# Side-chain swaps in a nanobody against a bacterial VRR-NUC domain protein

Target, a bacterial VRR-NUC domain-containing protein: MGIKKQPEYELQKAICRYLDVQYPRAIYLSDTVASVKLKIPQQMRNKAIQKSGVKIPDLLILEPRGAFSGLFIELKVDTPFKKNGELKAGDHLAGQMQTIKDLKQRGYYSCFSWGFEMTRTLIDRYFALADKN

Starting nanobody (VHH): QVQLVESGGGLVQAGGSLRLSCAASGFTYSDYYNHWYRQAPGKEREWVAAINSDGSFIHYADSVKGRFTISRDNAKNTVYLQMNSLKPEDTAVYYCNVLVDDVFDPFPQYWGQGTQVTVSA

Predicted complex (target, then binder):
């Protein structure tokens, strides 16, 4: 397990702290290995207890609001989109986008979010849907 | 400028039907959700139904499942709420809502003015 700083981990921790302070009764699950480089035997162990072909977002806010059964956020430090609005290349990002689409079809809201301020705004807007039960 | 205009409300006896419409104008988003909300006197606004822009997401509150149907006509930029088997408990002002699904500015909302639905016993 590495000790070097990981900007994605620091973002994930900051968002979890924000949730703890601003929404203290909210239930969420945060992916504890999202920023960890795993050796091959550890990867094989984890694969055995995960759904194949699905790239679950880093942060699962398990709070129903409005039409949505929860808010599932794929956290990024920087935008995964090109300047023209298209998703950047790569099988990993494409897989994450497909999982986001699949989750949205199942009654969750799911998206990429990058940086603390954008993610904070997204979370606040989601919980404001609850004000209208 | 985005505008949402509801129509189709009115007075109906219990067991009857109404169809609400929500016409959108000044609206250029490609991905969004249309919601219906309702608010009865003295109560908080509650979510009723949702449909997204391509129709792949359709959901209802438990209190209206099987009685209400949400649909859309994208050629007219209009969303409908078909309300069947109406009950006095359905009496409320019904609001059309758009929730934008924009990857760069998530969740801005727009609201209509509301249309009154009154269901007599």
């Amino acid at each position: 397990m590495g000790i070097k700083k990981q900007p994605e981990y620091e973002l994930q921790k900051a968002i979890c702290r924000y949730l703890d302070v601003q929404y203290p009764r909210a239930i969420y699950l945060s992916d504890t290995v999202a920023s960890v480089k795993l050796k091959i035997p550890q990867q094989m162990r984890n694969k055995a207890i995960q759904k194949s072909g699905v790239k679950i977002p880093d942060l699962l806010i398990l709070e129903p609001r409005g039409a949505f059964s929860g808010l599932f956020i794929e956290l990024k430090v920087d935008t995964p989109f090109k300047k023209n609005g298209e998703l950047k290349a790569g099988d990993h990002l494409a897989g994450q986008m497909q999982t986001i689409k699949d989750l949205k079809q199942r009654g969750y809201y799911s998206c990429f979010s990058w940086g603390f301020e954008m993610t904070r705004t997204l979370i606040d807007r989601y919980f404001a849907l609850a004000d209208k039960n | 400028q985005v505008q949402l205009v509801e129509s189709g409300g009115g007075l109906v006896q219990a067991g009857g039907s109404l169809r609400l419409s929500c016409a959108a104008s000044g609206f250029t988003y490609s991905d969004y959700y249309n919601h219906w909300y309702r608010q009865a006197p003295g109560k908080e606004r509650e979510w009723v139904a949702a449909i997204n822009s391509d129709g792949s997401f359709i959901h209802y509150a438990d209190s209206v499942k099987g009685r209400f149907t949400i649909s859309r006509d994208n050629a007219k930029n209009t969303v409908y709420l078909q309300m069947n088997s109406l009950k006095p408990e359905d009496t409320a002002v019904y609001y059309c809502n758009v929730l934008v699904d924009d990857v760069f500015d998530p969740f801005p909302q727009y609201w209509g003015q509301g249309t009154q639905v009154t269901v007599s016993a």

The site combined a helical stretch of the target (Met118, Leu122, Arg125, Tyr126, Leu129) with Lys104 on another helix, strand residues Tyr109 and Trp114, and loops bearing Phe68 and Phe81. The nanobody met it mainly through CDR3, with further contacts from CDR1, CDR2 and the framework.

All structures and outcomes here were computed, and none was confirmed by experiment. Each candidate was built on and compared with the reference, the best design up to that point. Swaps always refer to the binder, and numbering is sequential along each chain rather than by an antibody scheme.

## Candidate 1: p.Leu99Trp and p.Phe107Asp

The modeled complex suggested that p.Leu99Trp with p.Phe107Asp, both in CDR3, loosened binding. Binder Phe107 had rested against target Tyr109, Leu122, Arg125 and Tyr126, whereas aspartate kept only Arg125, forming a salt bridge. Binder Trp99 reached more of that surface than leucine had, but perhaps could not make up for a charge placed in a largely hydrophobic patch.

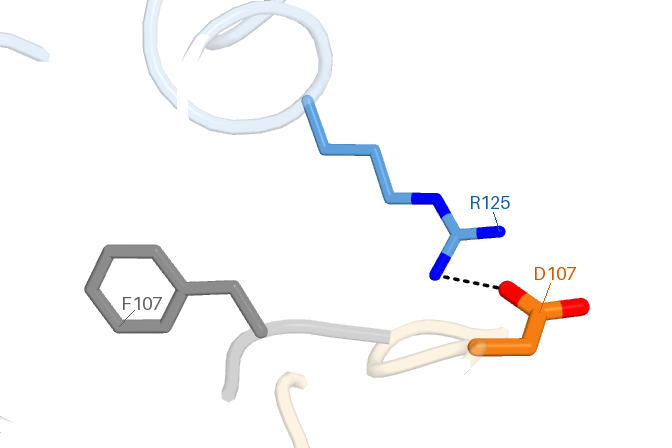
The p.Phe107Asp swap beside target Arg125, with the old binder laid onto the new pose, the old side chain gray, the new one orange and the target blue. Only one of the repeated predictions is pictured each time, with dashes for its possible hydrogen bonds; the text goes by what most predictions agree on, which may be fewer bonds.

## Candidate 2: p.Leu99Ile and p.Asp105Gln

Predicted affinity for the p.Leu99Ile and p.Asp105Gln variant went down. Isoleucine preserved leucine's contacts with target Phe68 and Leu129. Neutral glutamine gave up the salt bridge from binder Asp105 to target Arg125 and found no stable partner, making it the likelier cause.

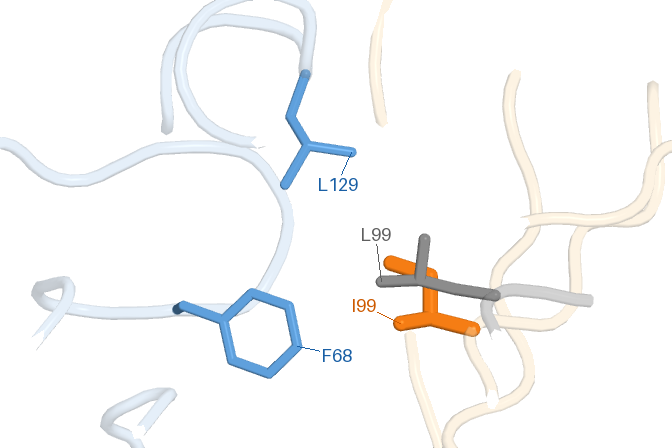
The p.Leu99Ile swap with target Phe68 and Leu129.

## Candidate 3: p.Val103Ala and p.Phe107Leu

I flagged p.Val103Ala with p.Phe107Leu as probably tighter in the model. Alanine still touched target Phe81, and leucine retained the ring's partners, target Tyr109, Leu122, Arg125 and Tyr126. Binder Pro106 gained target Tyr109, and binder Pro108 gained target Arg125. Smaller side chains may have let CDR3 settle closer, though neither swap was isolated. This became the reference.

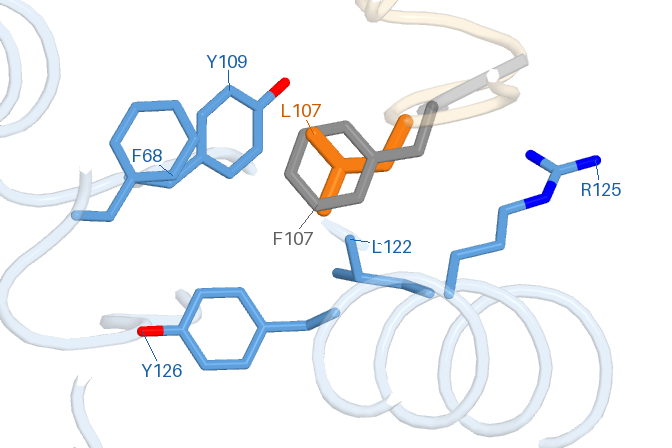
The p.Phe107Leu swap among target Phe68, Tyr109, Leu122, Arg125 and Tyr126.

## Candidate 4: p.Asp31Asn and p.Pro108Arg

Upon p.Asp31Asn and p.Pro108Arg, the complex was predicted to form more readily. Binder position 31, in CDR1, had no lasting target contact before or after. Arginine replaced a proline that had leaned on target Arg125, bringing like charges together, so the contacts did not explain the gain. Both swaps were carried forward.

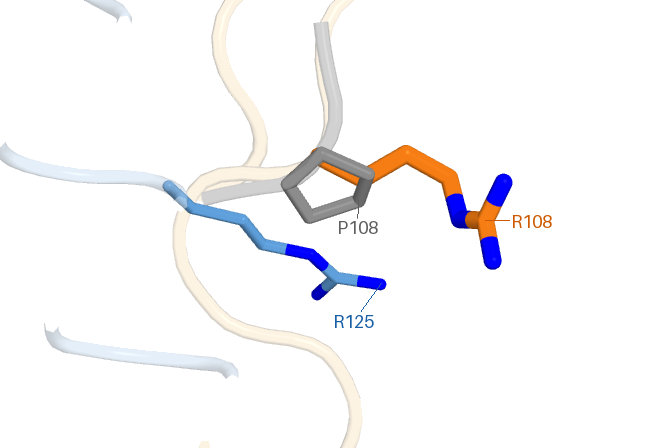
The p.Pro108Arg swap beside target Arg125.

## Candidate 5: p.Leu107Tyr

My read on p.Leu107Tyr was a large loss in predicted affinity. Leucine had nestled among target Tyr109, Leu122, Arg125 and Tyr126; with tyrosine, no reliable binding arrangement emerged. Phenylalanine had fitted here in the starting design, so the added hydroxyl may have been too bulky or too polar.

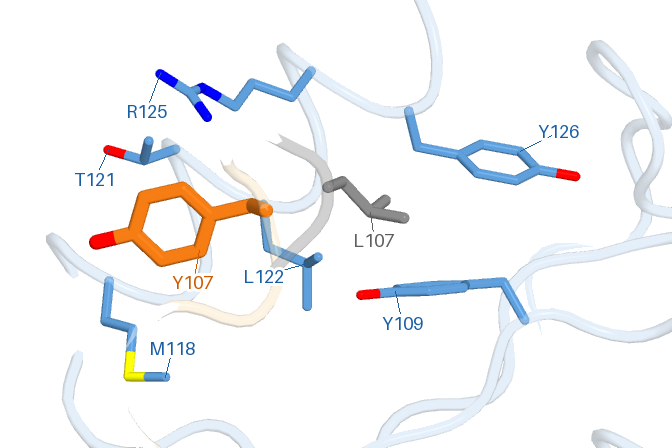
The p.Leu107Tyr swap with target Tyr109, Leu122, Arg125 and Tyr126.

## Candidate 6: p.Tyr33Glu

The modeled complex suggested that p.Tyr33Glu tightened binding. The CDR1 tyrosine had lain against target Phe68 and Tyr109, while glutamate only grazed Phe68. Binder His35 now met target Phe68, and framework Tyr37 reached target Gly66. Removing the ring may have allowed this face of the nanobody to sit closer. The candidate became the reference.

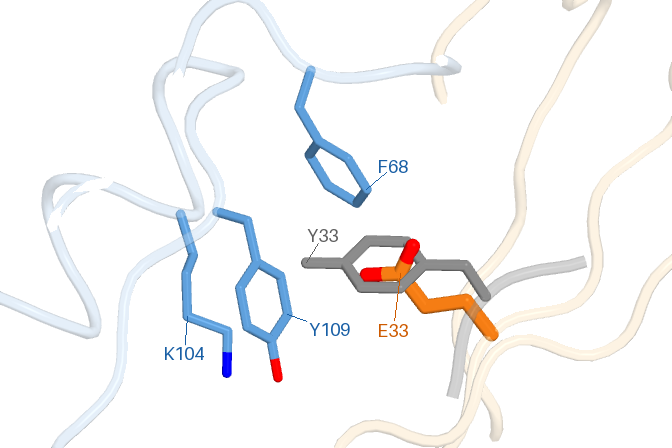
The p.Tyr33Glu swap near target Phe68, Lys104 and Tyr109.

## Candidate 7: p.Phe104Tyr and p.Arg108Asn

Predicted affinity fell with p.Phe104Tyr and p.Arg108Asn. Binder Phe104 had covered target Phe81, Gly85 and Trp114; tyrosine kept Trp114 and hydrogen-bonded to target Thr79 instead. Asparagine still touched target Arg125, without the like charge. Binder His35 and Leu99 lost target Phe68 and Leu129, respectively, so the lost packing may have outweighed the polar gains.

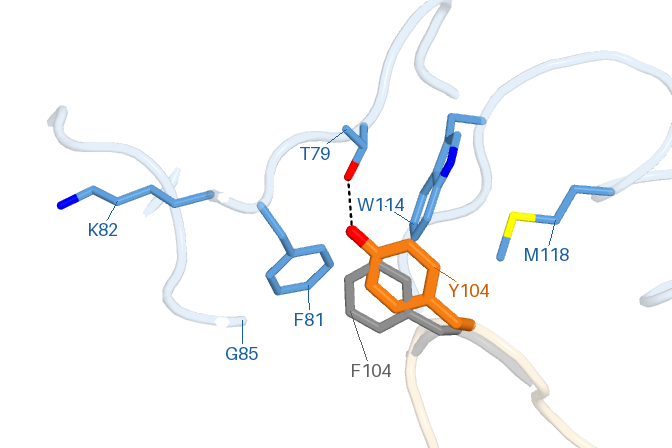
The p.Phe104Tyr swap with target Thr79, Phe81, Gly85 and Trp114.

## Candidate 8: p.Leu99Asn and p.Leu107Met

The pair p.Leu99Asn and p.Leu107Met was flagged as probably looser in the model. Asparagine held target Phe68 but let go of Leu129. Methionine kept leucine's partners and extended to both of those residues. Its wider reach did not rescue the pair, possibly because a polar amide suited the hydrophobic surroundings of binder position 99 poorly.

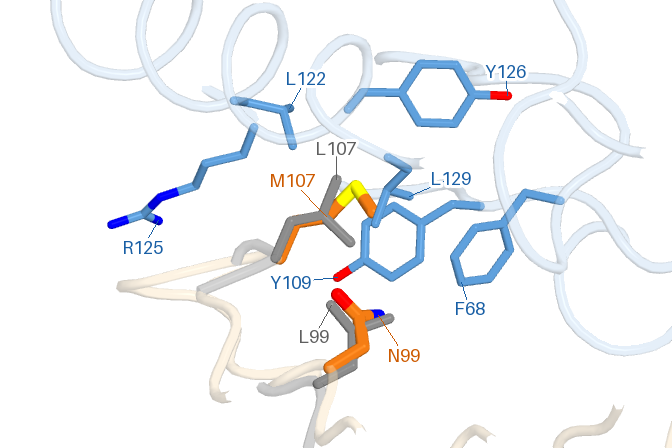
The p.Leu99Asn and p.Leu107Met swaps with target Phe68, Tyr109, Leu122, Arg125, Tyr126 and Leu129.

## Candidate 9: p.Leu99Met and p.Phe104Trp

With p.Leu99Met and p.Phe104Trp, the complex was expected to form much less readily. Tryptophan kept the same partners as phenylalanine, while methionine traded target Leu129 for Tyr109. Binder Asp101 lost its hydrogen bond and packing with target Tyr109, and binder His35 left target Phe68. Either new side chain might have displaced the loop.

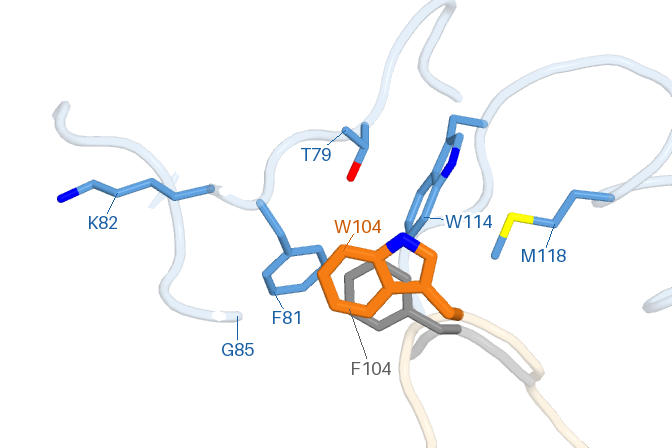
The p.Phe104Trp swap with target Phe81, Gly85 and Trp114.

## Candidate 10: p.Ala103Pro

For p.Ala103Pro, I read the prediction as no real difference in affinity. Proline touched target Phe81 as alanine had, suggesting that this spot accepted either compact side chain. Binder Trp111 gained packing and a hydrogen bond to the backbone of target Asp131, without evident benefit. The reference kept alanine.

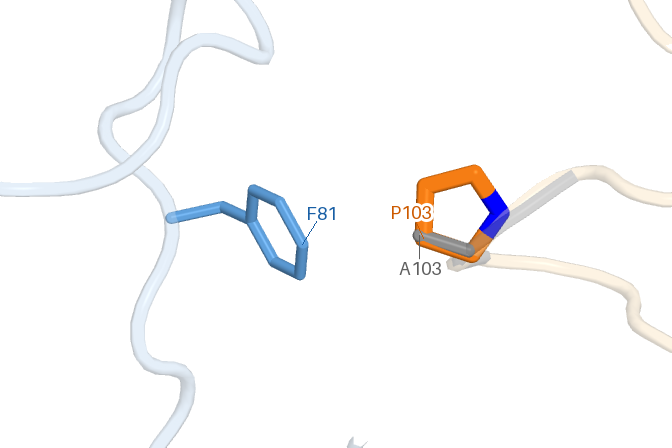
The p.Ala103Pro swap beside target Phe81.

## Candidate 11: p.Leu99Val and p.Arg108Trp

Modeling suggested that p.Leu99Val with p.Arg108Trp weakened binding. Valine still reached target Phe68 and Leu129. Tryptophan lay against target Arg125 and Asn133 and removed the like-charge pairing, but binder Pro106 slipped off target Met118. With other contacts gained, the cause of the decline was unclear.

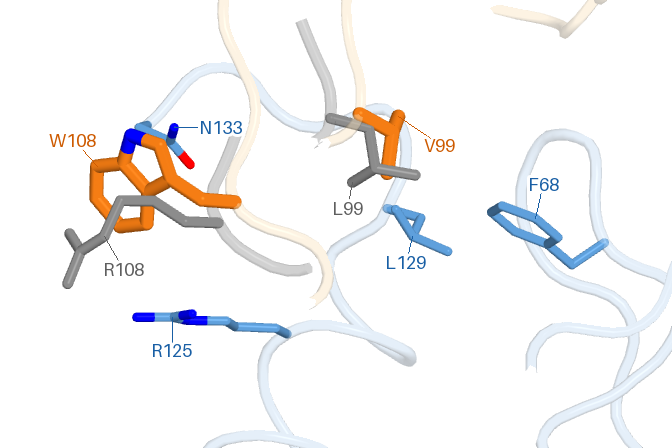
The p.Leu99Val and p.Arg108Trp swaps with target Phe68, Arg125, Leu129 and Asn133.

## Candidate 12: p.Phe57Ser and p.Arg108Ser

Predicted affinity dropped sharply for p.Phe57Ser with p.Arg108Ser. In CDR2, Ser57 lost phenylalanine's contact with target Gln105, and binder Ser108 scarcely reached target Arg125. The hydrogen bond from binder Asp101 to target Tyr109 also went, as did packing by binder His35 and Leu99 on target Phe68 and Leu129, respectively. Shrinking both side chains may have removed support for the central contacts.

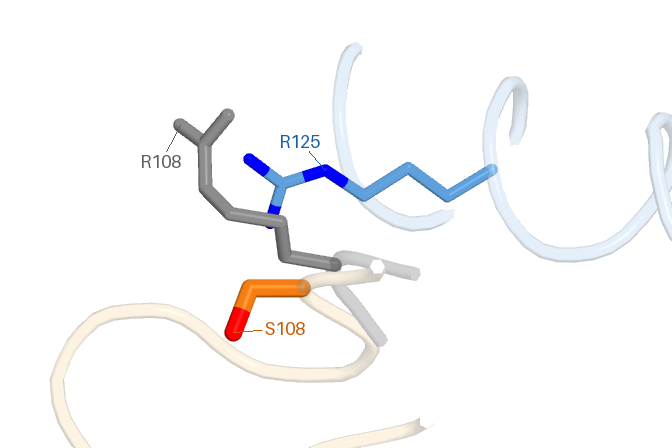
The p.Arg108Ser swap beside target Arg125.

## Candidate 13: p.Gln109Glu

I flagged p.Gln109Glu as probably looser, going by the prediction. Binder Gln109, in CDR3, had hydrogen-bonded to the backbone of target Ala128 and touched target Leu129. Glutamate kept only the latter, plausibly because a carboxylate cannot donate a hydrogen bond to a backbone carbonyl. Binder His35, Tyr37 and Leu99 also lost packing.

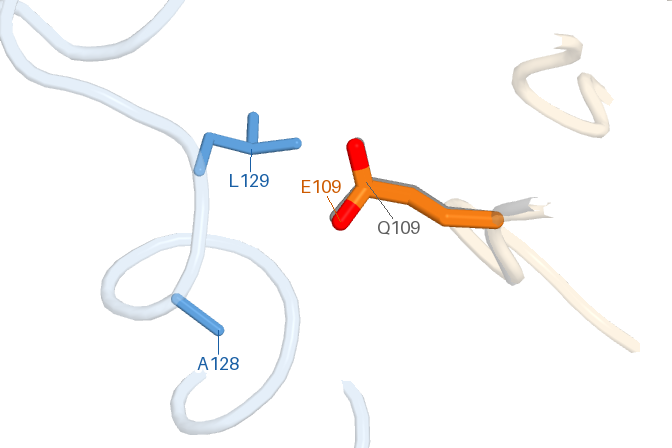
The p.Gln109Glu swap with target Ala128 and Leu129.

## Candidate 14: p.Gln109Ile

Upon p.Gln109Ile, the modeled complex formed less readily. Isoleucine could not hydrogen-bond to target Ala128 and merely brushed Leu129, while binder Asp101 disengaged from target Tyr109. Together with the glutamate result, this pointed to glutamine's amide as the useful feature.

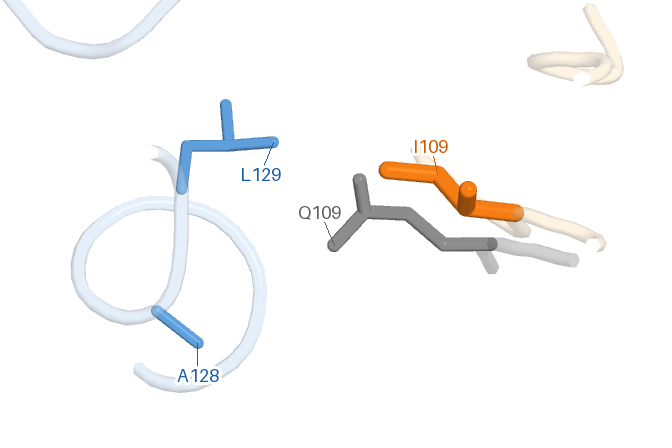
The p.Gln109Ile swap with target Ala128 and Leu129.

## Candidate 15: p.His35Asn and p.Leu107Lys

My read on p.His35Asn with p.Leu107Lys was a steep loss in computed affinity. The model could not place this binder with confidence, leaving no dependable new contacts. Binder His35 had touched target Phe68, and binder Leu107 had occupied the hydrophobic patch beside target Arg125. A positive charge there seemed unfavorable, though the CDR1 swap may have contributed.

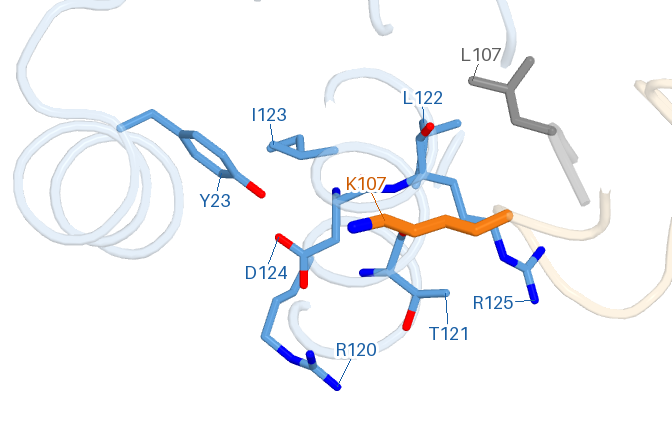
The p.Leu107Lys swap near target Thr121, Leu122 and Arg125, with the variant laid onto the earlier design's pose.

## Candidate 16: p.Leu107Phe and p.Gln109Gly

The model suggested that p.Leu107Phe with p.Gln109Gly greatly loosened binding. No trustworthy arrangement was found. Phenylalanine returned bulk beside target Leu122 and Tyr126, while glycine removed the side chain that had bonded to target Ala128 and probably made CDR3 more flexible. Their shares could not be separated.

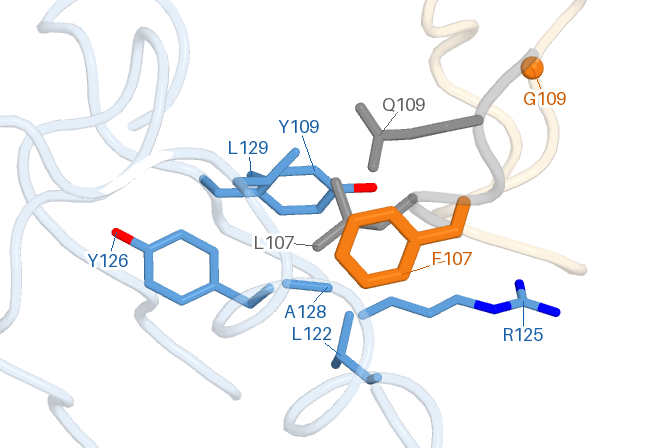
The p.Leu107Phe and p.Gln109Gly swaps with target Tyr109, Leu122, Tyr126, Ala128 and Leu129.

## Candidate 17: p.Leu107Phe and p.Arg108Ser

Predicted affinity for p.Leu107Phe with p.Arg108Ser went far down. Phenylalanine added target Phe68 and Leu129 to leucine's partners, and serine hydrogen-bonded to target Arg125. Binder Pro106 lost target Tyr109, and binder Tyr37 lost target Gly66. The ring might have propped the surfaces apart, but the contacts did not account for so large a decline.

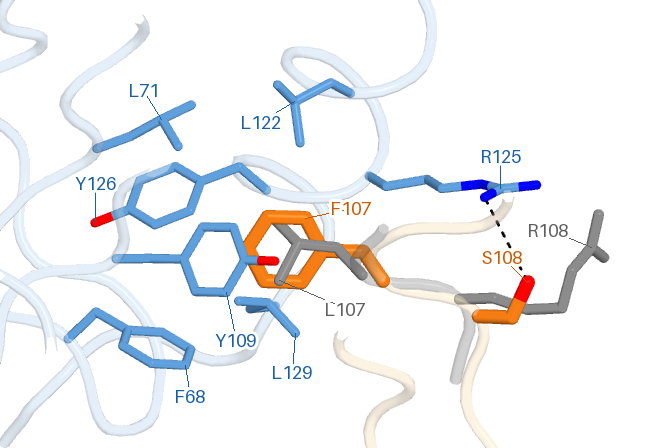
The p.Leu107Phe and p.Arg108Ser swaps with target Phe68, Tyr109, Leu122, Arg125, Tyr126 and Leu129.

## Candidate 18: p.Leu99Phe and p.Asp101Gln

I flagged p.Leu99Phe with p.Asp101Gln as probably much looser, with the model unable to settle on a complex. Binder Asp101 had formed a salt bridge to target Lys104 and a hydrogen bond to target Tyr109. Glutamine removed that charge, while phenylalanine may have crowded the space leucine had filled against target Phe68 and Leu129.

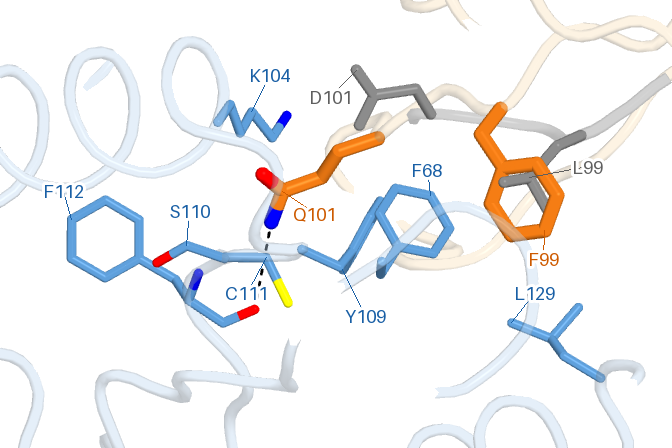
The p.Leu99Phe and p.Asp101Gln swaps with target Phe68, Lys104, Tyr109 and Leu129.

## The final reference and what the target favored

Candidate 6 was the best overall, carrying p.Asp31Asn, p.Tyr33Glu, p.Val103Ala, p.Phe107Leu and p.Pro108Arg. It was predicted to bind far better than the starting nanobody, with a confidently modeled interface.

Final sequence: QVQLVESGGGLVQAGGSLRLSCAASGFTYSNYENHWYRQAPGKEREWVAAINSDGSFIHYADSVKGRFTISRDNAKNTVYLQMNSLKPEDTAVYYCNVLVDDAFDPLRQYWGQGTQVTVSA

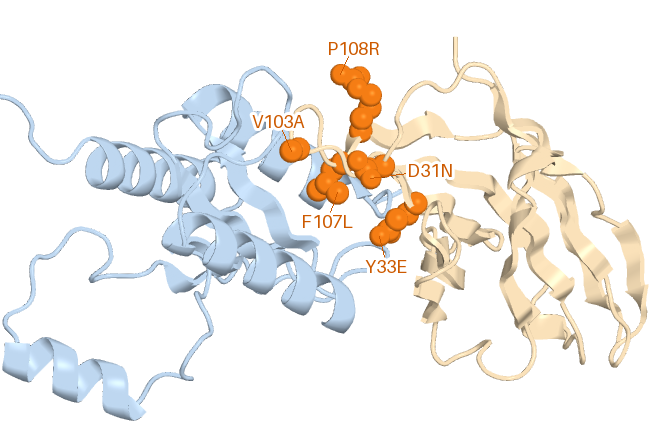
The whole final complex, with the target pale blue, the binder pale orange and side chains that differ from the start as orange spheres.

The predictions favored medium-sized hydrophobic side chains at the center of CDR3: binder Leu99 against target Phe68 and Leu129, and binder Leu107 against target Tyr109, Leu122, Arg125 and Tyr126, with binder Pro106 alongside. Near target Phe81, they favored a compact alanine or proline at binder position 103 and phenylalanine at 104. Outside CDR3, glutamate was preferred to tyrosine at binder position 33, with binder His35, Tyr37, Trp47 and Phe57 supplying packing.

The favored polar partners were binder Asp101 for target Lys104 and Tyr109, binder Asp105 for target Arg125, and binder Gln109 for the backbone of target Ala128. Every candidate replacing binder Arg108 fared worse despite removing a like charge, though each carried a second swap.

The predictions argued against tyrosine at binder position 107 and against losing the amide at 109. Less certainly, because the swaps came in pairs, they disfavored charge at 107, any replacement tried for Leu99 or Phe104, and neutralizing Asp101 or Asp105.